The target is immunoglobulin domain-containing protein oig-4.

Target sequence: MSFRLWGRCIFFFCFLLEAIDSRGGRRGGKGKGKSNLQFAQVAEFSLVQTVLSDNRSAQIITGSHFSQTYRLGYKLLIICKARGDPRPTIKWYKEGAEIQPKASIHYYEKPIENDTIWSKLEVDPATMGDQGVYACVANNPHGVMAKNFKAEYTY

Starting minibinder sequence: MSDDREREREARERFIREVKELLRELVREYRRAHGEEGPPVDVIEDNGELIVEVDDVIYRVDVGSLDPSGVKQQLRIIVRIQERRARRRRREAQ

All structures and binding changes here come from a computational model judging predicted interfaces, and none is measured.

## Round 1: R84→K

Binder R84, in helix 2, sits near a like charge, target K91. Would R84→K be a gain or a loss for binding?

Prediction: Neither, so the starting design remains the parent, the best design so far and the basis for the next mutation. Lysine makes no lasting contact with the target. The close approach of positive charges disappears, which suggests it costs little.

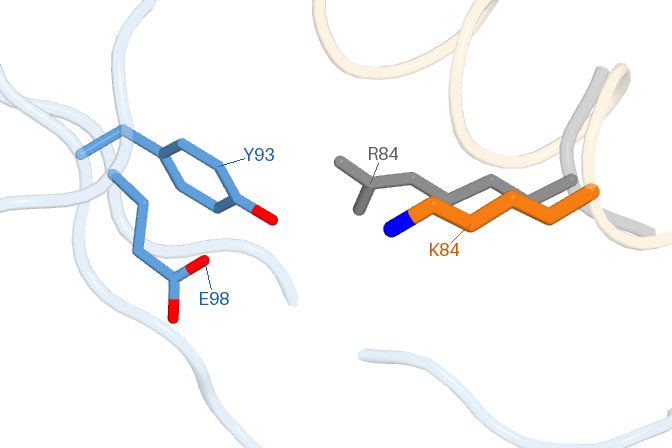
R84→K near target Y93 and E98, with the old side chain gray, the new one orange and target residues blue. Throughout, dashed lines are the polar contacts of just the one model drawn; the description keeps to bonds found in a majority of the models.

## Round 2: L22→F and L66→P

Binder L22, in helix 1, rests against target F13, L16 and L17, while binder loop residue L66 meets target F66 and N148. What do L22→F and L66→P together do to the strength of the complex?

Prediction: They weaken it greatly and are discarded. The variant cannot be placed reliably on the target, so its contacts are unknown. Phenylalanine may crowd the helix contact, or proline may distort the loop, but neither can be singled out.

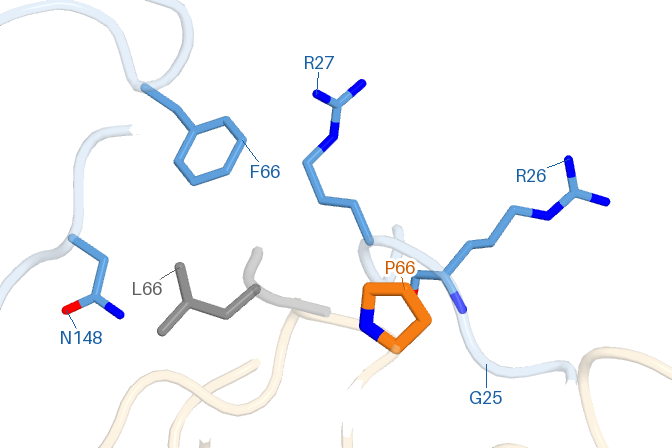
L66→P, laid onto the parent's pose, near target G25, R26, R27, F66 and N148.

## Round 3: E18→D and P40→L

Binder E18, in helix 1, lies against target I20, and binder loop residue P40 grazes target A43. Does combining E18→D with P40→L sacrifice binding strength?

Prediction: Yes, a great deal, and the parent stays. No trustworthy binding arrangement emerges to explain why. Aspartate has less reach and favors helices less than glutamate, while removing proline may loosen the loop; either could contribute.

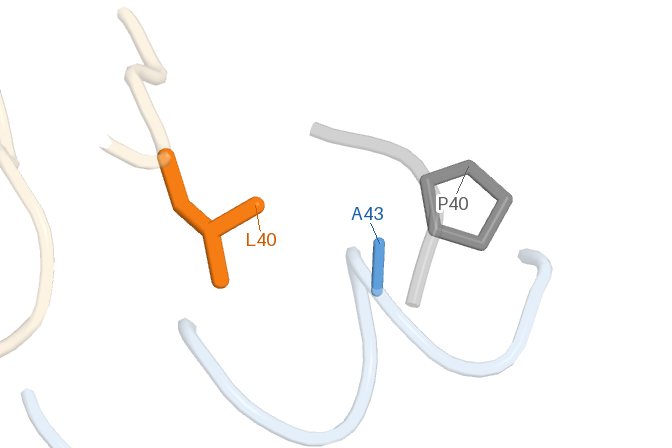
P40→L, laid onto the parent's pose, beside target A43.

## Round 4: V79→M

Binder V79, in helix 2, contacts target I10 and F13. How does the V79→M variant compare with the parent in affinity?

Prediction: It matches the parent closely and is not kept. Methionine only brushes target I10, C14 and L17, while binder E25 picks up target F13. The longer, more flexible side chain seems to redistribute contact without improving it.

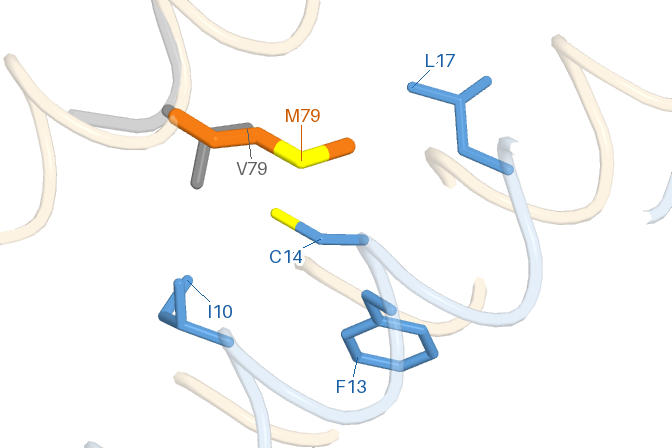
V79→M among target I10, F13, C14 and L17.

## Round 5: I78→V

Binder I78, in helix 2, just reaches target V144. Would I78→V be a gain or a loss for binding?

Prediction: A loss, so isoleucine stays. Valine has no persistent target contact, and the binder shifts, although its R60 gains a backbone hydrogen bond with target A146. Isoleucine's extra carbon may help position the helix, since its faint direct contact hardly explains the loss.

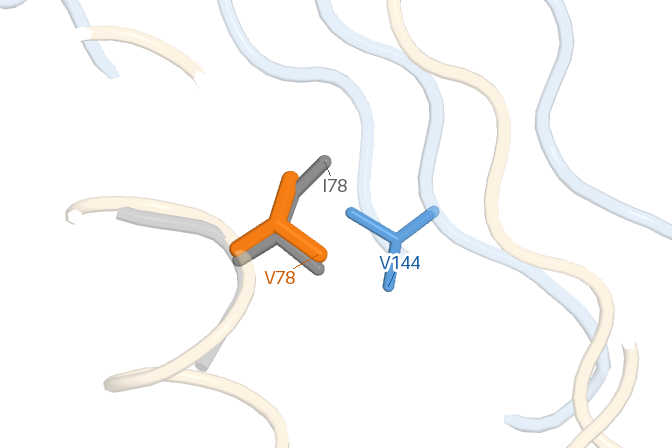
I78→V beside target V144.

## Round 6: E53→R

Binder E53, in strand 2, lightly touches target L47 and T50. What does E53→R do to the strength of the complex?

Prediction: It strengthens it, and this variant becomes the parent. Arginine hydrogen-bonds to target T50. The binder also resettles: its D42 bonds to the backbone of target E44 and its R60 pairs backbones with target A146, while its L22 leaves target F13. A long hydrogen-bond donor probably reaches the threonine better, though the repositioning may share the credit.

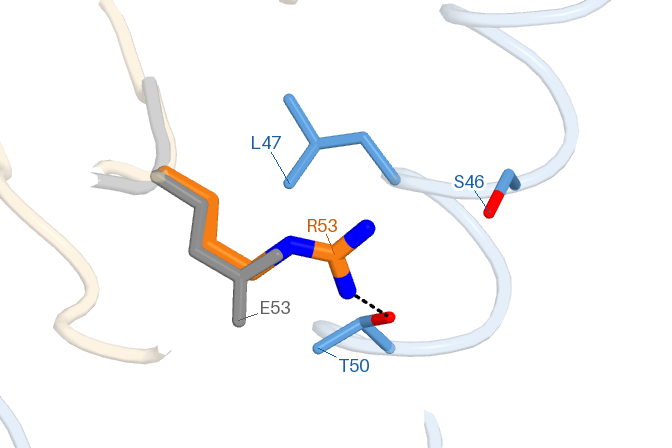
E53→R near target S46, L47 and T50.

## Round 7: R53→Q and R87→Y

Binder R53 hydrogen-bonds to target T50, whereas binder R87, in helix 2, has no regular partner on the target. Does pairing R53→Q with R87→Y sacrifice binding strength?

Prediction: Yes, severely, and both arginines stay. The modelled complex is too uncertain to show contacts. The shorter glutamine may miss target T50, but the tyrosine could also be responsible.

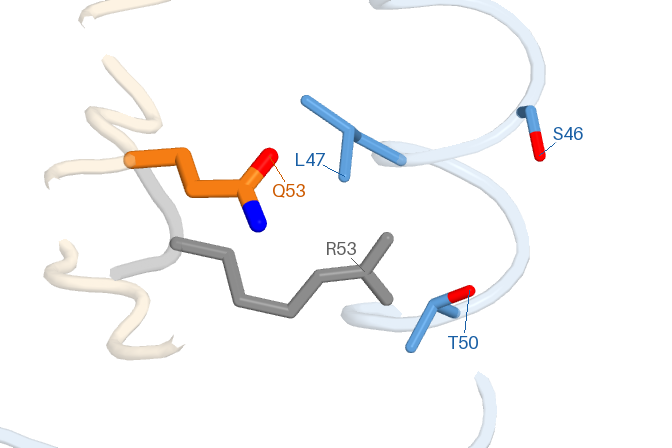
R53→Q near target S46, L47 and T50.

## Round 8: D42→P and G70→A

Binder loop residue D42 touches target A43, E44 and L47, bonding to the backbone of E44 while sitting near its negative charge. Binder G70, in helix 2, hydrogen-bonds through its backbone to target N148. How does a variant with D42→P and G70→A compare with the parent in affinity?

Prediction: It outperforms the parent and replaces it. Proline keeps the same neighbors, shedding both the hydrogen bond and the charge repulsion, and alanine nestles against target F66 and N148. As the binder shifts, its D67 and K72 form salt bridges with target K150 and E18, respectively, while hydrogen bonds to target A146 and E95 vanish. Charge relief and added nonpolar contact may both help; their shares are unknown.

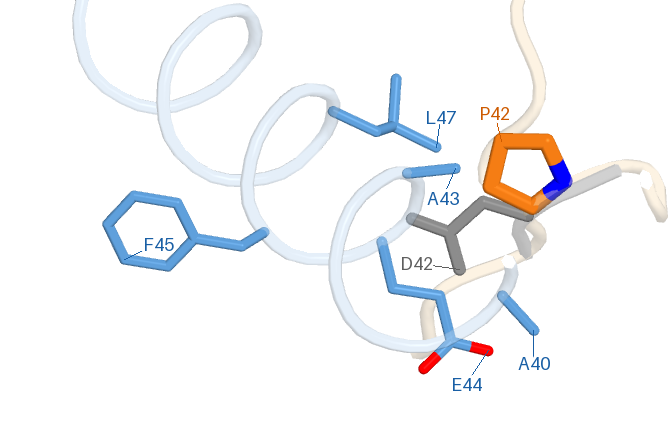
D42→P near target A43, E44 and L47.

## Round 9: S65→E and A70→G

Binder loop residue S65 touches target F66, and binder A70 meets target F66 and N148. Would S65→E with A70→G be a gain or a loss for binding?

Prediction: A loss, and the pair is dropped. Glutamate still touches target F66, and glycine recovers its backbone bond to target N148, but the salt bridges to target K150 and E18 disappear. Losing alanine's methyl group may loosen the helix and its fit, though this round alone cannot separate the mutations.

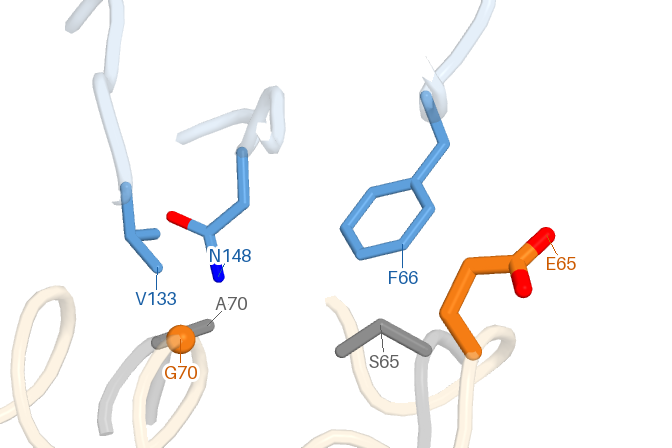
A70→G and S65→E near target F66, V133 and N148.

## Round 10: I44→V

Binder I44, in strand 1, lies against target E44, L47 and V48. What does I44→V do to the strength of the complex?

Prediction: Nothing notable, and the parent stands. Valine gives up target E44 but retains L47 and V48, suggesting that a smaller branched side chain covers this hydrophobic patch adequately.

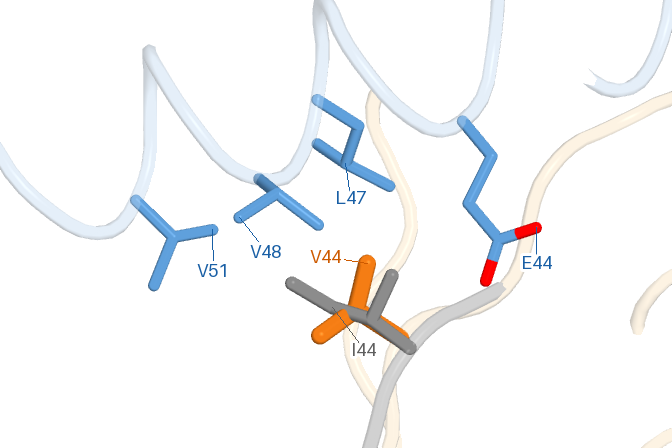
I44→V beside target E44, L47, V48 and V51.

## Round 11: I78→L

In the current parent, binder I78 has no consistent target contact. Does I78→L sacrifice binding strength?

Prediction: No, strength is preserved, though the mutation is not adopted. Leucine skims target V144, and binder Q73 regains its hydrogen bond to target E95. Since valine fares worse on an earlier parent, side-chain size may matter more here than branching.

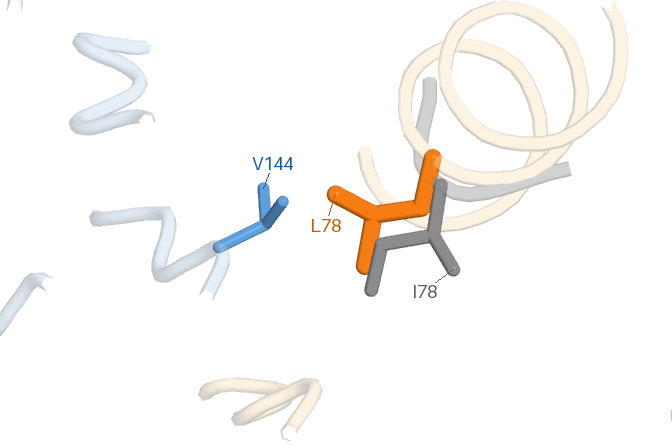
I78→L beside target V144.

## Round 12: D46→Y and D67→F

Binder D46, in strand 1, has no stable target partner, while binder loop residue D67 touches target F66 and forms a salt bridge with target K150. How does affinity with D46→Y and D67→F compare with the parent's?

Prediction: It is a close match, so the parent remains. Tyrosine reaches target V51 and L52, and phenylalanine spreads over target F66, V133, N148, F149 and K150. The salt bridge goes, however, and binder S65 and A70 lose target F66. The gains and losses plausibly cancel.

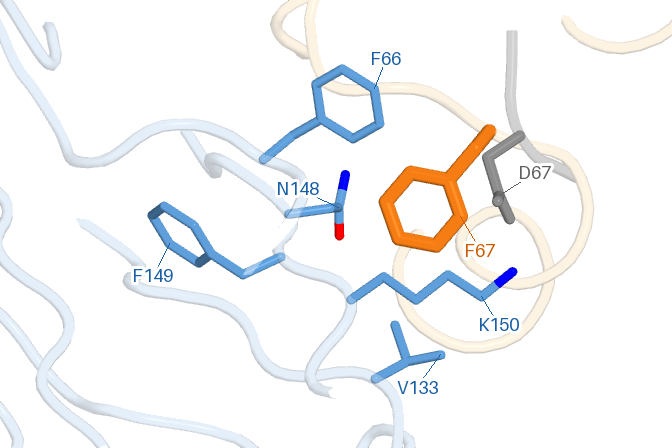
D67→F among target F66, V133, N148, F149 and K150.

## Round 13: V61→L and S65→E

Binder V61, in strand 3, makes no sustained target contact, and binder S65 leans on target F66. Would V61→L with S65→E be a gain or a loss for binding?

Prediction: Neither, and the parent is unchanged. Leucine finds no target partner, and glutamate keeps target F66. Glutamate's tolerance here points to A70→G as the likelier cause of the loss in round 9.

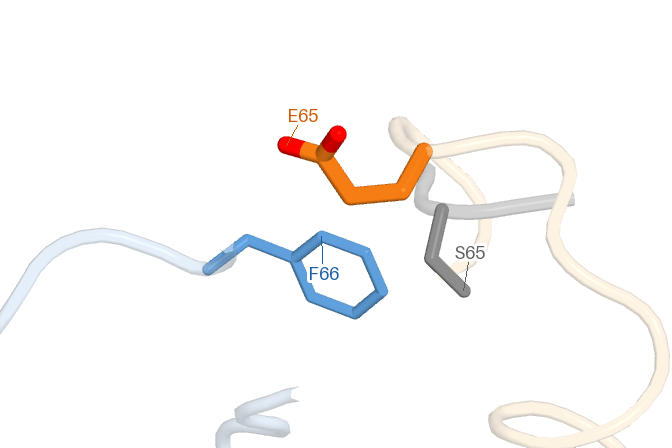
S65→E beside target F66.

## Round 14: V61→L

Binder V61 does not engage the target, although its neighbor R60 does. What does V61→L alone do to the strength of the complex?

Prediction: Little changes, and valine stays. Leucine again lacks a target contact. As in round 13, binder Q73 gains target Y134 and A135 while binder A70 loses target F66, so those adjustments appear to follow from leucine, with S65→E adding little.

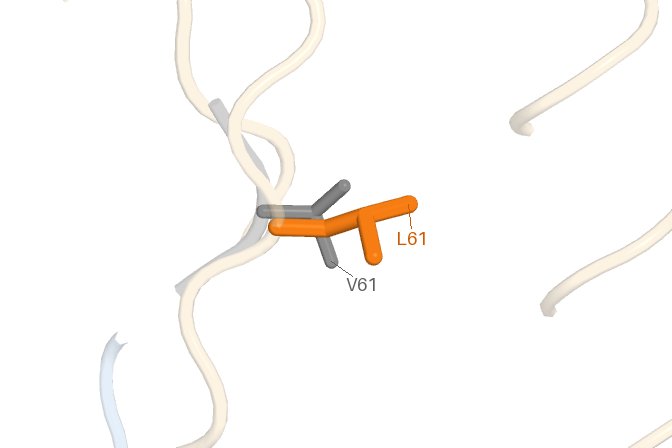
V61→L, with no target residue close enough to draw.

## Round 15: I81→W

Binder I81, in helix 2, sits against target V144. Does I81→W sacrifice binding strength?

Prediction: Yes, strength is sacrificed, and isoleucine is retained. Tryptophan touches target V137 and N139 as well as V144. Yet binder R53 and R85 lose their respective hydrogen bonds to target T50 and N139, and binder I44 leaves target L47. The bulky ring probably gains local contact at the expense of the wider fit.

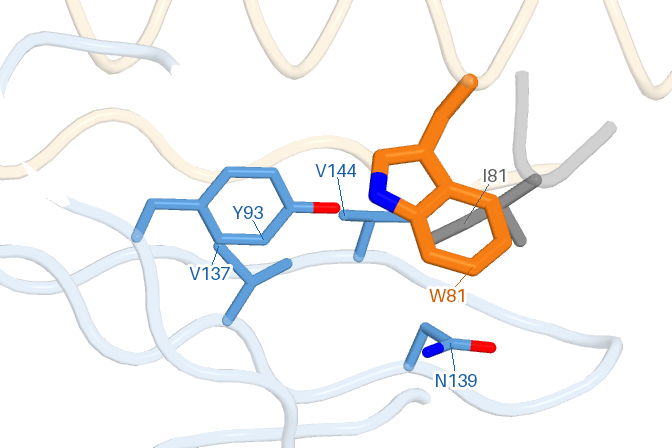
I81→W among target Y93, V137, N139 and V144.

## Round 16: Q74→S

Binder Q74, in helix 2, contacts target A146 and N148, hydrogen-bonding to the latter. How does the Q74→S variant compare with the parent in affinity?

Prediction: They are about level, and the parent continues. Serine keeps the hydrogen bond but not the packing, while binder R60 and D62 gain backbone bonds with target A146. The smaller side chain may compensate by letting the backbones approach.

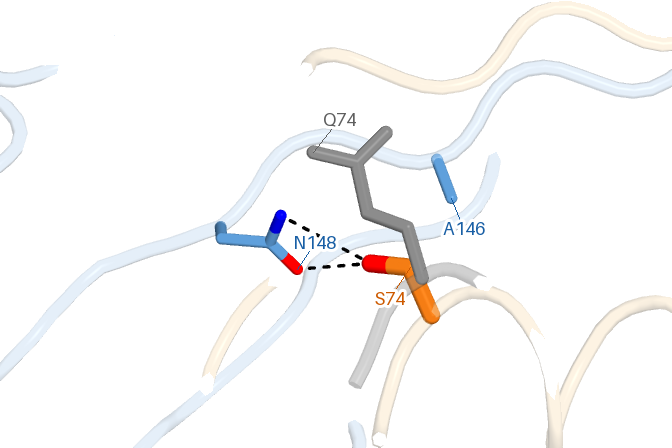
Q74→S beside target A146 and N148.

## Round 17: P68→K

Binder P68, at the start of helix 2, touches target D21. Would P68→K be a gain or a loss for binding?

Prediction: Neither, so proline remains. Lysine lies along target L17 and E18 and bonds to the backbone of the latter. Restraining a flexible side chain may cost about as much as these contacts return.

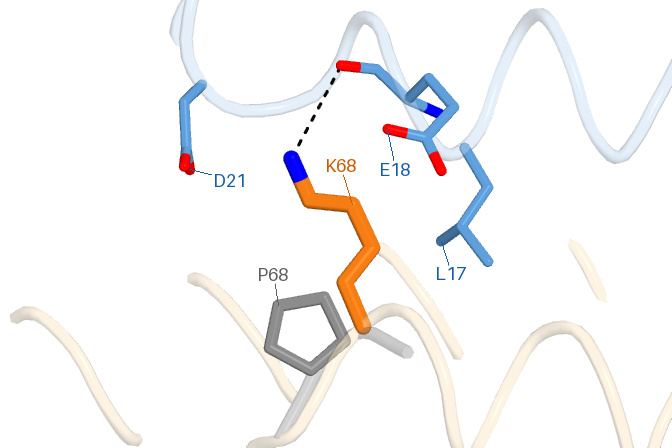
P68→K near target L17, E18 and D21.

## Round 18: L22→V

Binder L22 now rests against target L17 and I20. What does L22→V do to the strength of the complex?

Prediction: Nothing appreciable, and leucine stays. Valine holds target L17 but loses I20, while binder P39 gains target F39. A smaller aliphatic side chain appears sufficient here.

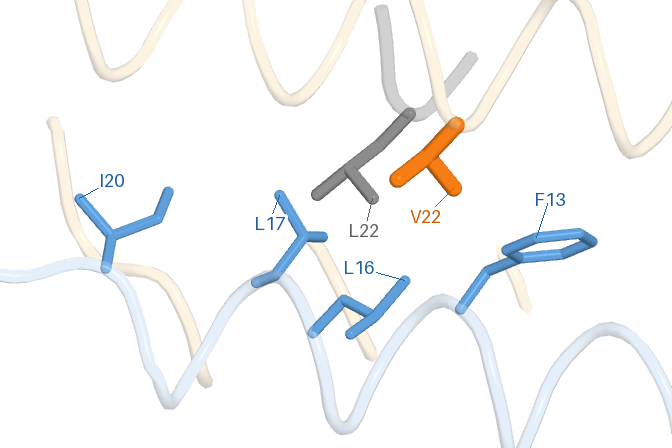
L22→V near target F13, L16, L17 and I20.

## What the predictions favor

The best design overall is the parent from round 8, carrying D42→P, E53→R and G70→A.

Final sequence: MSDDREREREARERFIREVKELLRELVREYRRAHGEEGPPVPVIEDNGELIVRVDDVIYRVDVGSLDPSAVKQQLRIIVRIQERRARRRRREAQ

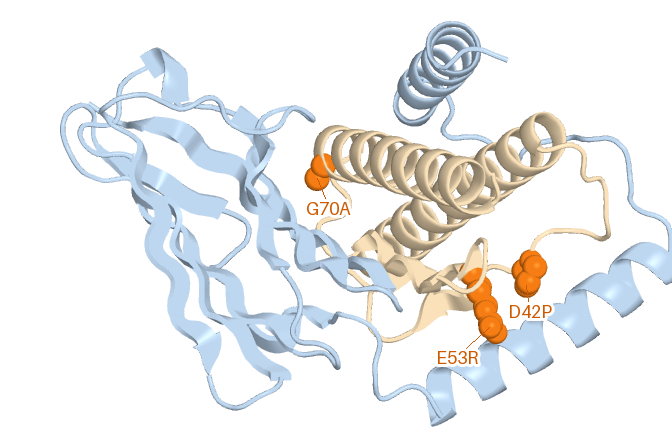
The final complex, with the target pale blue, the binder pale orange and side chains that differ from the start as orange spheres.

In the modelled interface, binder residues 57 to 60 run along target H142 to M145, with backbone hydrogen bonds and a salt bridge from binder R60 to target D54. Binder helix 2 adds hydrogen bonds from Q73, Q74 and R85 and nonpolar contacts from I77 and I81. Of these positions, only 74 and 81 are tested.

On the binder, the predictions favor arginine at 53, within reach of target T50. They also favor, as a pair, uncharged proline at 42 beside target E44 and alanine at 70 against target F66 and N148. Modest aliphatic side chains suit binder positions 22 and 44, isoleucine or leucine suits 78, and either glutamine or serine at 74 supplies the bond to target N148.

They disfavor valine at binder position 78, tryptophan at 81 and probably glycine at 70. The largest predicted losses come from L22→F with L66→P, E18→D with P40→L, and R53→Q with R87→Y, with blame unresolved within each pair. Extra contact alone is not expected to improve binding when it displaces existing hydrogen bonds or salt bridges.